Student: The target is a RusA family crossover junction endodeoxyribonuclease from Helicobacter sp.

Target sequence: MQKATLKQDIKPTKKPIALSVHWIKKDRRKRDIDNILKPILDALNGIAYYDDSQVTELFVKRQQGAQECLEITIKQL

Starting nanobody: QVKLEESGGGSVQAGGSLRLSCAASGHTDSYNYMGWFRQVPGKEREGVARILRSDGGTWYADSVRDRFTISQDNAKNTVYLQMNSLKLEDTAIYYCTLIRVDGGSVSLGDNVWGQGTQVTVSS

Tutor: Every structure and binding outcome here is a computed prediction, not a measurement.

Student: Numbering sequentially along each chain, does the binder swap pair p.Asp29Ser + p.Ser54Thr improve binding?

Tutor: No, predicted binding stays about the same. Neither version has a reliable placement on the target, and the start remains the running best.

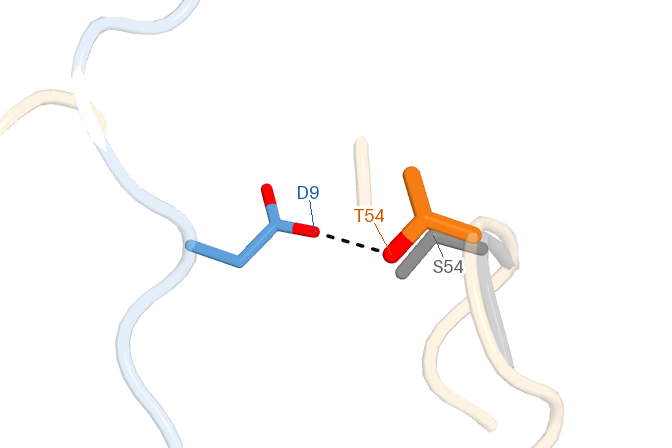
The p.Ser54Thr swap with target Asp9, showing the old side chain in gray, the new in orange and the target in blue. Each close-up shows one of several predicted models, with close polar atoms joined by dashes; a bond that most other predictions lack is treated as absent in the text.

Student: Is binding gained or reduced with p.Asp102Lys?

Tutor: Reduced, in the prediction. This reverses a charge in CDR3, but without a dependable pose, contacts cannot explain the loss.

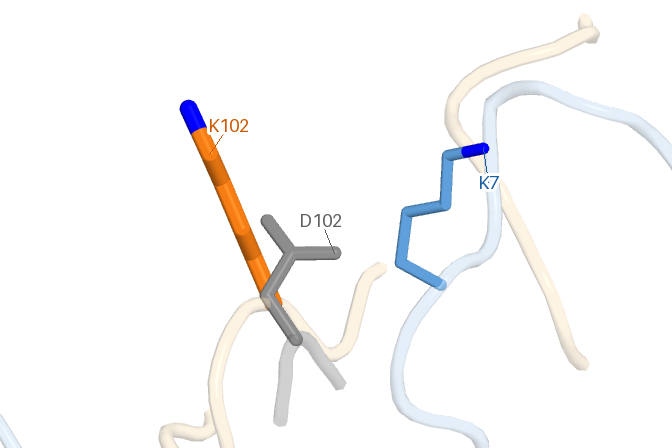
The p.Asp102Lys swap with target Lys7.

Student: Does the nanobody bind better with p.Val101Phe + p.Gly103Leu?

Tutor: No, it is predicted to bind worse. Both swaps add hydrophobic bulk to CDR3, and the placement stays uncertain.

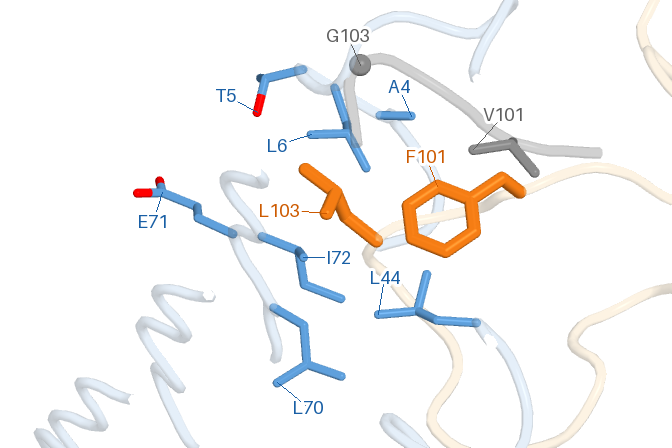
The p.Val101Phe + p.Gly103Leu swaps, old binder overlaid on the new pose, with target Leu6, Leu44 and Ile72.

Student: Does p.Val106Arg make it a weaker binder?

Tutor: Yes, weaker as modelled. A small hydrophobic CDR3 residue becomes long and positive, with no trustworthy contacts to interpret.

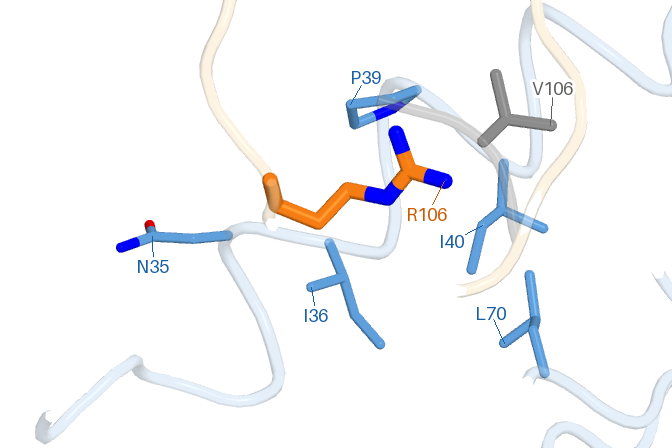
The p.Val106Arg swap, old binder overlaid on the new pose, with target Pro39, Ile40 and Leu70.

Student: Is the p.Trp59Gln variant a poorer binder than the running best?

Tutor: Yes, it is predicted to be poorer. CDR2 loses an aromatic ring, though what that ring touches is unresolved.

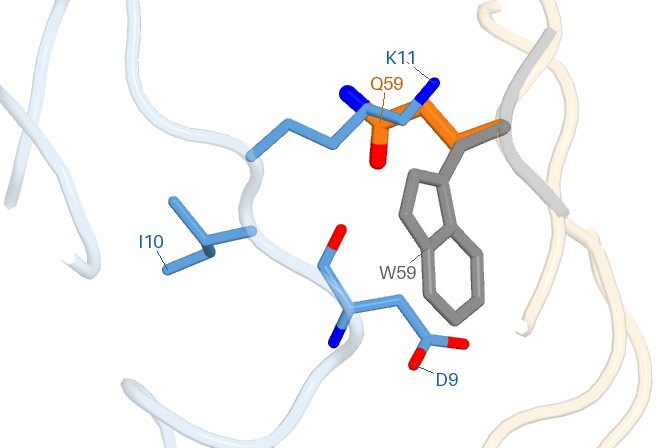
The p.Trp59Gln swap, old binder overlaid on the new pose, with target Asp9, Ile10 and Lys11.

Student: Quick question: does p.Asp55Trp + p.Ser105Met improve binding?

Tutor: No, computed binding goes down. Larger, greasier side chains in CDR2 and CDR3 leave the pose unsettled.

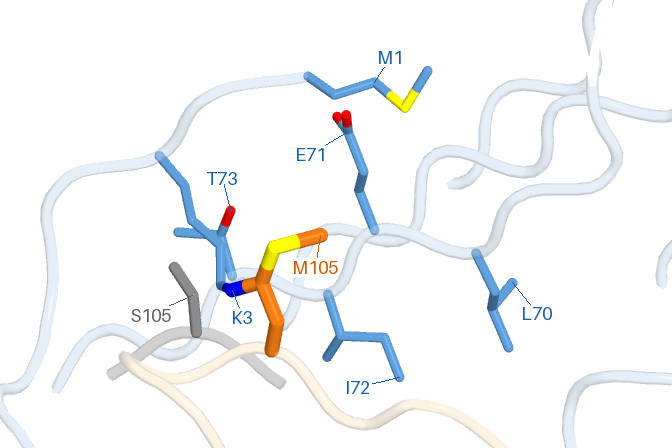
The p.Ser105Met swap with target Leu70 through Thr73.

Student: Is binding gained or reduced with p.Ser54Gly + p.Ser105Asn?

Tutor: Reduced, as modelled, again without a pose firm enough to say why. The start is still the running best.

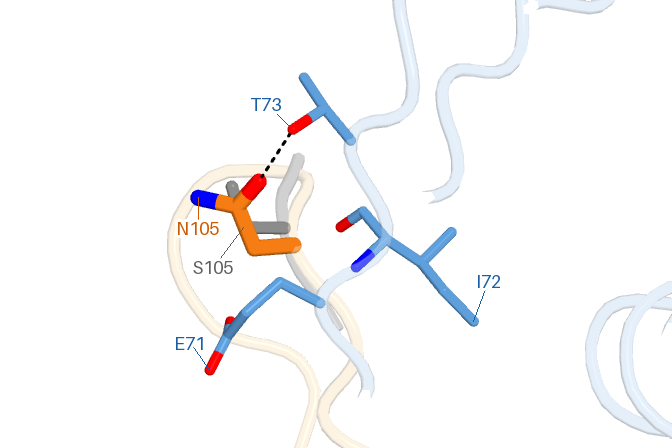
The p.Ser105Asn swap with target Glu71, Ile72 and Thr73.

Student: Does it bind better with p.Arg50Lys?

Tutor: Yes, predicted binding is better, and the pose is now well defined. Lys50 in CDR2 hydrogen-bonds to the backbone of target Asp42, Ala43 and Asn45, and rests against Asn45 and Ile47. A target helix ends here, and lysine's compact charged tip may fit its exposed carbonyls better than arginine's broad one. The swap is kept.

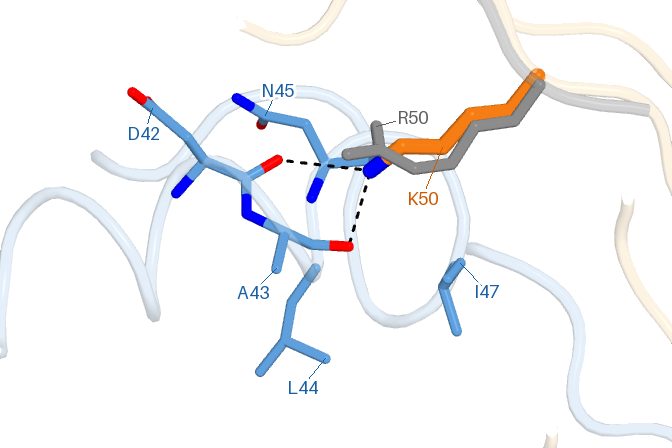
The p.Arg50Lys swap with target Asp42, Ala43, Asn45 and Ile47.

Student: Does p.Ile99Leu weaken binding?

Tutor: Yes, it is predicted to be far weaker. Ile99 in CDR3 sits against target Ile47; with leucine, the whole placement becomes uncertain. The two are equally large, so branching probably matters.

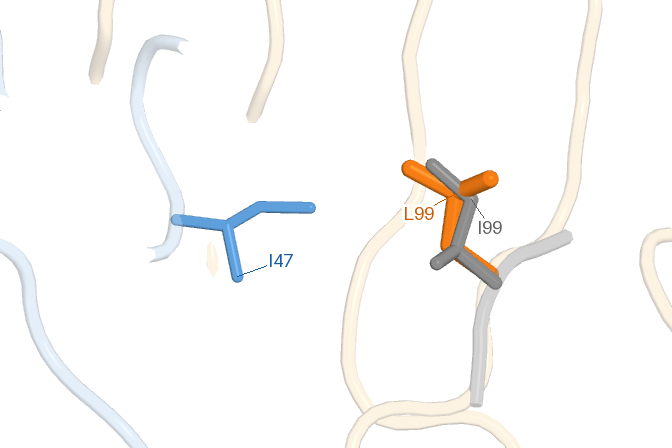
The p.Ile99Leu swap with target Ile47.

Student: Is p.Leu52Arg + p.Gly104Asn poorer than the running best?

Tutor: No, it is a better binder in the prediction, and both swaps stay. Asn104 in CDR3 retains glycine's backbone pairing with target Ile74 and adds a hydrogen bond to that strand residue's backbone. In CDR2, Leu52 touches target Asp9 and Lys11, while Arg52 lies against Lys11 despite their like charges. The added bond may help, but this trial isolates neither swap.

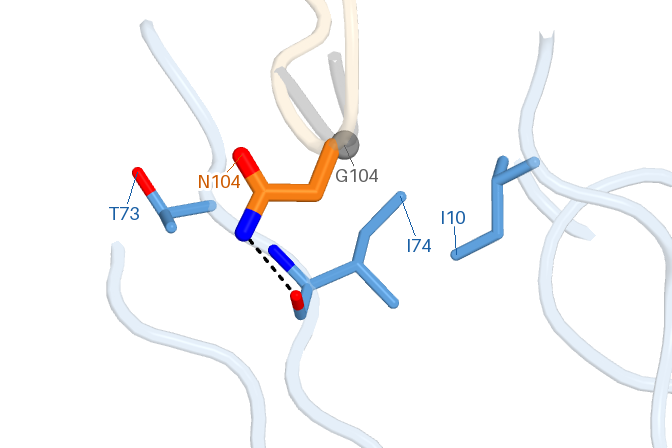
The p.Gly104Asn swap with target Ile10, Thr73 and Ile74.

Student: Does p.Leu108Glu make binding better?

Tutor: No, modelled binding worsens. Leu108 in CDR3 nestles among target Ile40, Leu70 and Ile72. Glutamate keeps the backbone bond and packing with Leu70 but loses both isoleucines, suggesting that this hydrophobic patch tolerates charge poorly.

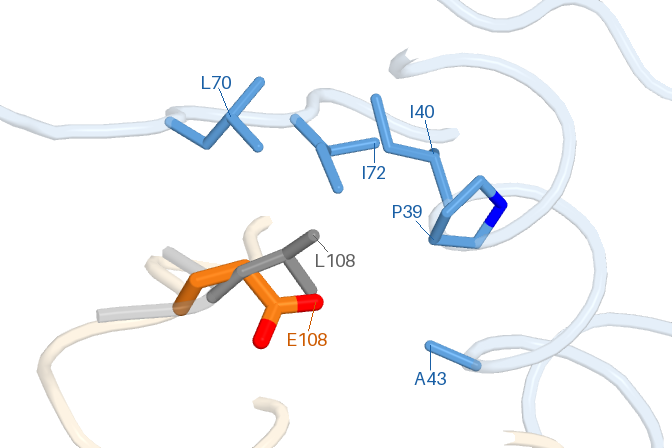
The p.Leu108Glu swap with target Ile40, Leu70 and Ile72.

Student: Is binding gained or reduced with p.Tyr33Leu + p.Leu108Ile?

Tutor: Greatly reduced, by prediction. Leu33 in CDR1 still meets target Ile47 but lacks tyrosine's hydrogen bond to the target Ile10 backbone. Ile108 loses contact with target Ile40 and the backbone pairing with Leu70. Binder Ile99 also leaves target Ile47. Either swap, or both, could be responsible.

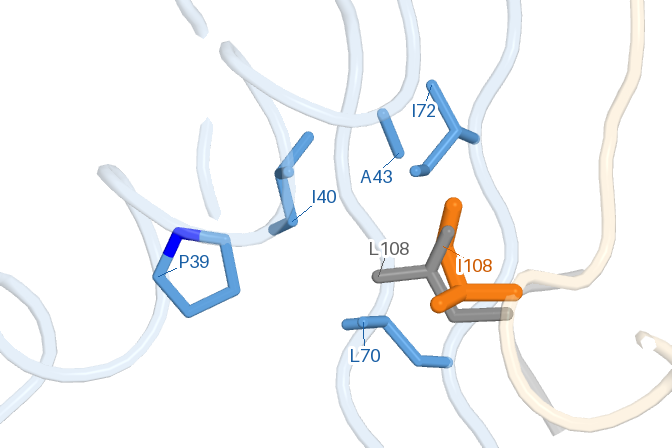
The p.Leu108Ile swap with target Ile40, Leu70 and Ile72.

Student: Does the nanobody bind better with p.Gly103Val?

Tutor: No, far worse as computed. Gly103 in CDR3 only grazes target Gln8 and Ile10, and valine's contacts are just as faint. Neighboring binder Asn104 loses its added bond to target Ile74. Perhaps the loop needs glycine's small size or backbone freedom.

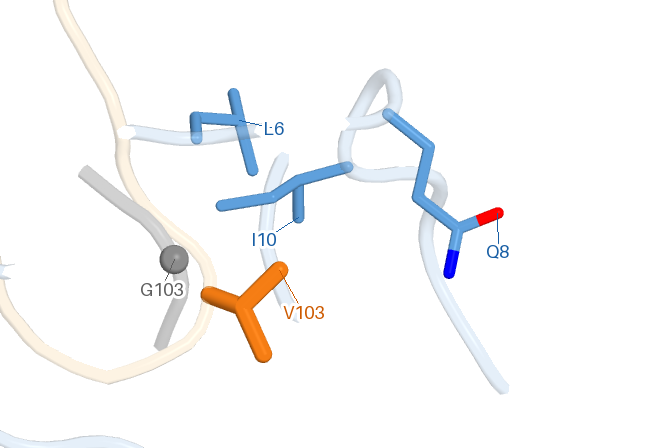
The p.Gly103Val swap with target Leu6, Gln8 and Ile10.

Student: Does p.Asp29Gln + p.Leu108Phe make it a weaker binder?

Tutor: Yes, weaker in the prediction. CDR1 position 29 loses a glancing touch with target Leu6. Phe108 reaches target Ala43 and Leu44 but gives up Leu70, backbone bond included. The ring may pull CDR3 off that strand, though the swaps are not separated.

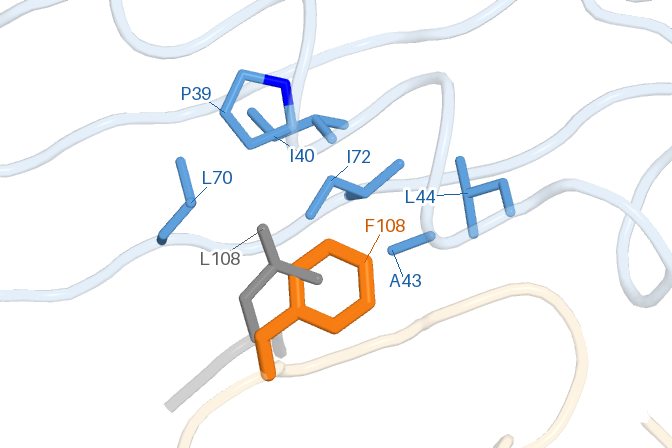
The p.Leu108Phe swap with target Ile40, Ala43, Leu44 and Leu70.

Student: Is the p.Ser107Arg variant poorer than the running best?

Tutor: No, it is predicted to bind better and becomes the running best. Ser107 in CDR3 merely brushes the target strand, whereas arginine lies against target Cys69 and forms a salt bridge with Glu71, a plausible source of the gain. Binder His27, Ser30 and Asn32 also pick up contacts with target Gln2, Lys3 and Leu6, respectively.

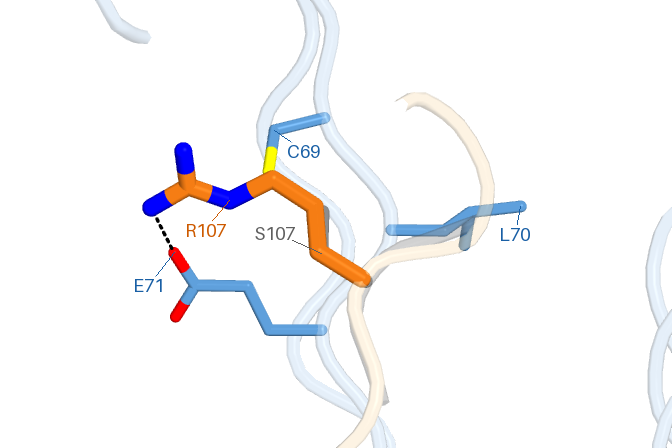
The p.Ser107Arg swap with target Cys69, Leu70 and Glu71.

Student: Does p.Arg100Met + p.Asp102Glu improve binding?

Tutor: No, predicted binding falls. In CDR3, Arg100 hydrogen-bonds to the backbone of target Ala4, Asp102 to that of Lys7 and Gln8, and both touch Leu6. Neither replacement holds a lasting contact, and those new CDR1 contacts vanish. The pair seems to loosen the hold on the target's N-terminal loop.

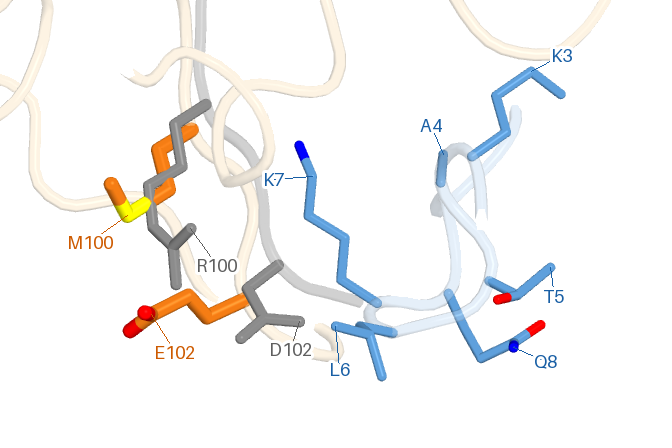
The p.Arg100Met + p.Asp102Glu swaps with target Lys3 through Gln8.

Student: Is binding gained or reduced with p.Tyr33Arg?

Tutor: Reduced, as modelled. Arginine preserves the contacts with target Ile10 and Ile47 and even adds a salt bridge to Asp9, but CDR1 loses target Gln2, Lys3 and Leu6. An aromatic ring may suit this spot beside the isoleucines better than a charge.

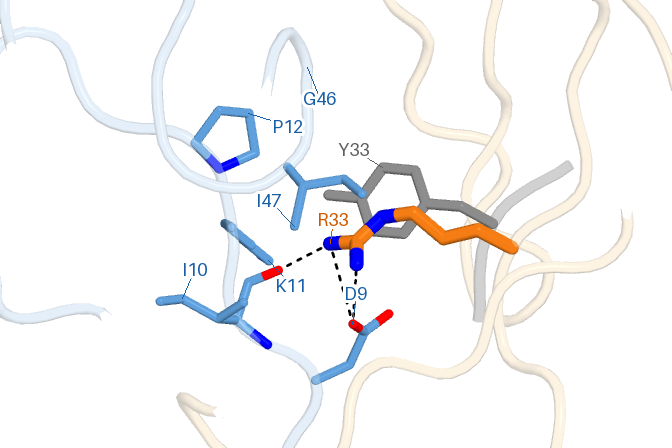
The p.Tyr33Arg swap with target Asp9, Ile10 and Ile47.

Student: Does it bind better with p.Tyr33Phe + p.Val106Tyr?

Tutor: Yes, better by prediction, and both are kept. Phe33 trades the hydrogen bond to target Ile10 for packing against it, and retains Ile47. Tyr106 keeps valine's backbone pairing and packing with target Ile72 while reaching Ala43 and Leu44 on the helix, although binder Leu108 loses Ile72. Broader hydrophobic coverage may explain the gain, but neither swap alone can be credited.

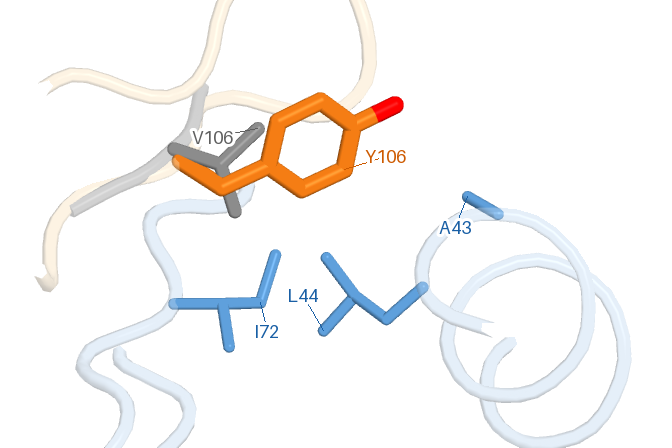
The p.Val106Tyr swap with target Ala43, Leu44 and Ile72.

Student: Which design is best overall?

Tutor: The one carrying p.Tyr33Phe + p.Arg50Lys + p.Leu52Arg + p.Gly104Asn + p.Val106Tyr + p.Ser107Arg. It is predicted to bind far better than the start, with a confidently modelled interface.

Final sequence: QVKLEESGGGSVQAGGSLRLSCAASGHTDSYNFMGWFRQVPGKEREGVAKIRRSDGGTWYADSVRDRFTISQDNAKNTVYLQMNSLKLEDTAIYYCTLIRVDGNSYRLGDNVWGQGTQVTVSS

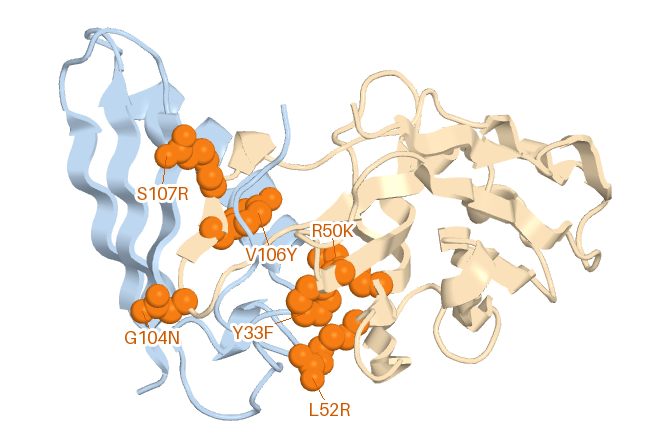
The final complex, with the target pale blue, the binder pale orange and side chains changed from the start as orange spheres.

Student: What does this target want from a binder?

Tutor: The predictions favor backbone hydrogen bonds surrounded by closely fitted hydrophobic groups. Binder Lys50 meets the end of the target helix, while Phe33, Ile99 and Val101 gather around target Ile47, and binder Trp59 covers target Asn45, Gly46 and Tyr50.

They also favor a CDR3 that pairs with the target strand: binder Asn104 with Ile74, aromatic Tyr106 with Ile72, and Leu108 with Leu70, with positive Arg107 facing Glu71. Binder Arg100 and Asp102 supply polar groups for the backbone of the target's N-terminal loop.

They disfavor bulk at binder position 103, altered branching at 99, and charge at 33 or 108. Paired swaps that cost Leu108 its backbone bond, or replace Arg100 and Asp102, are also predicted to bind worse.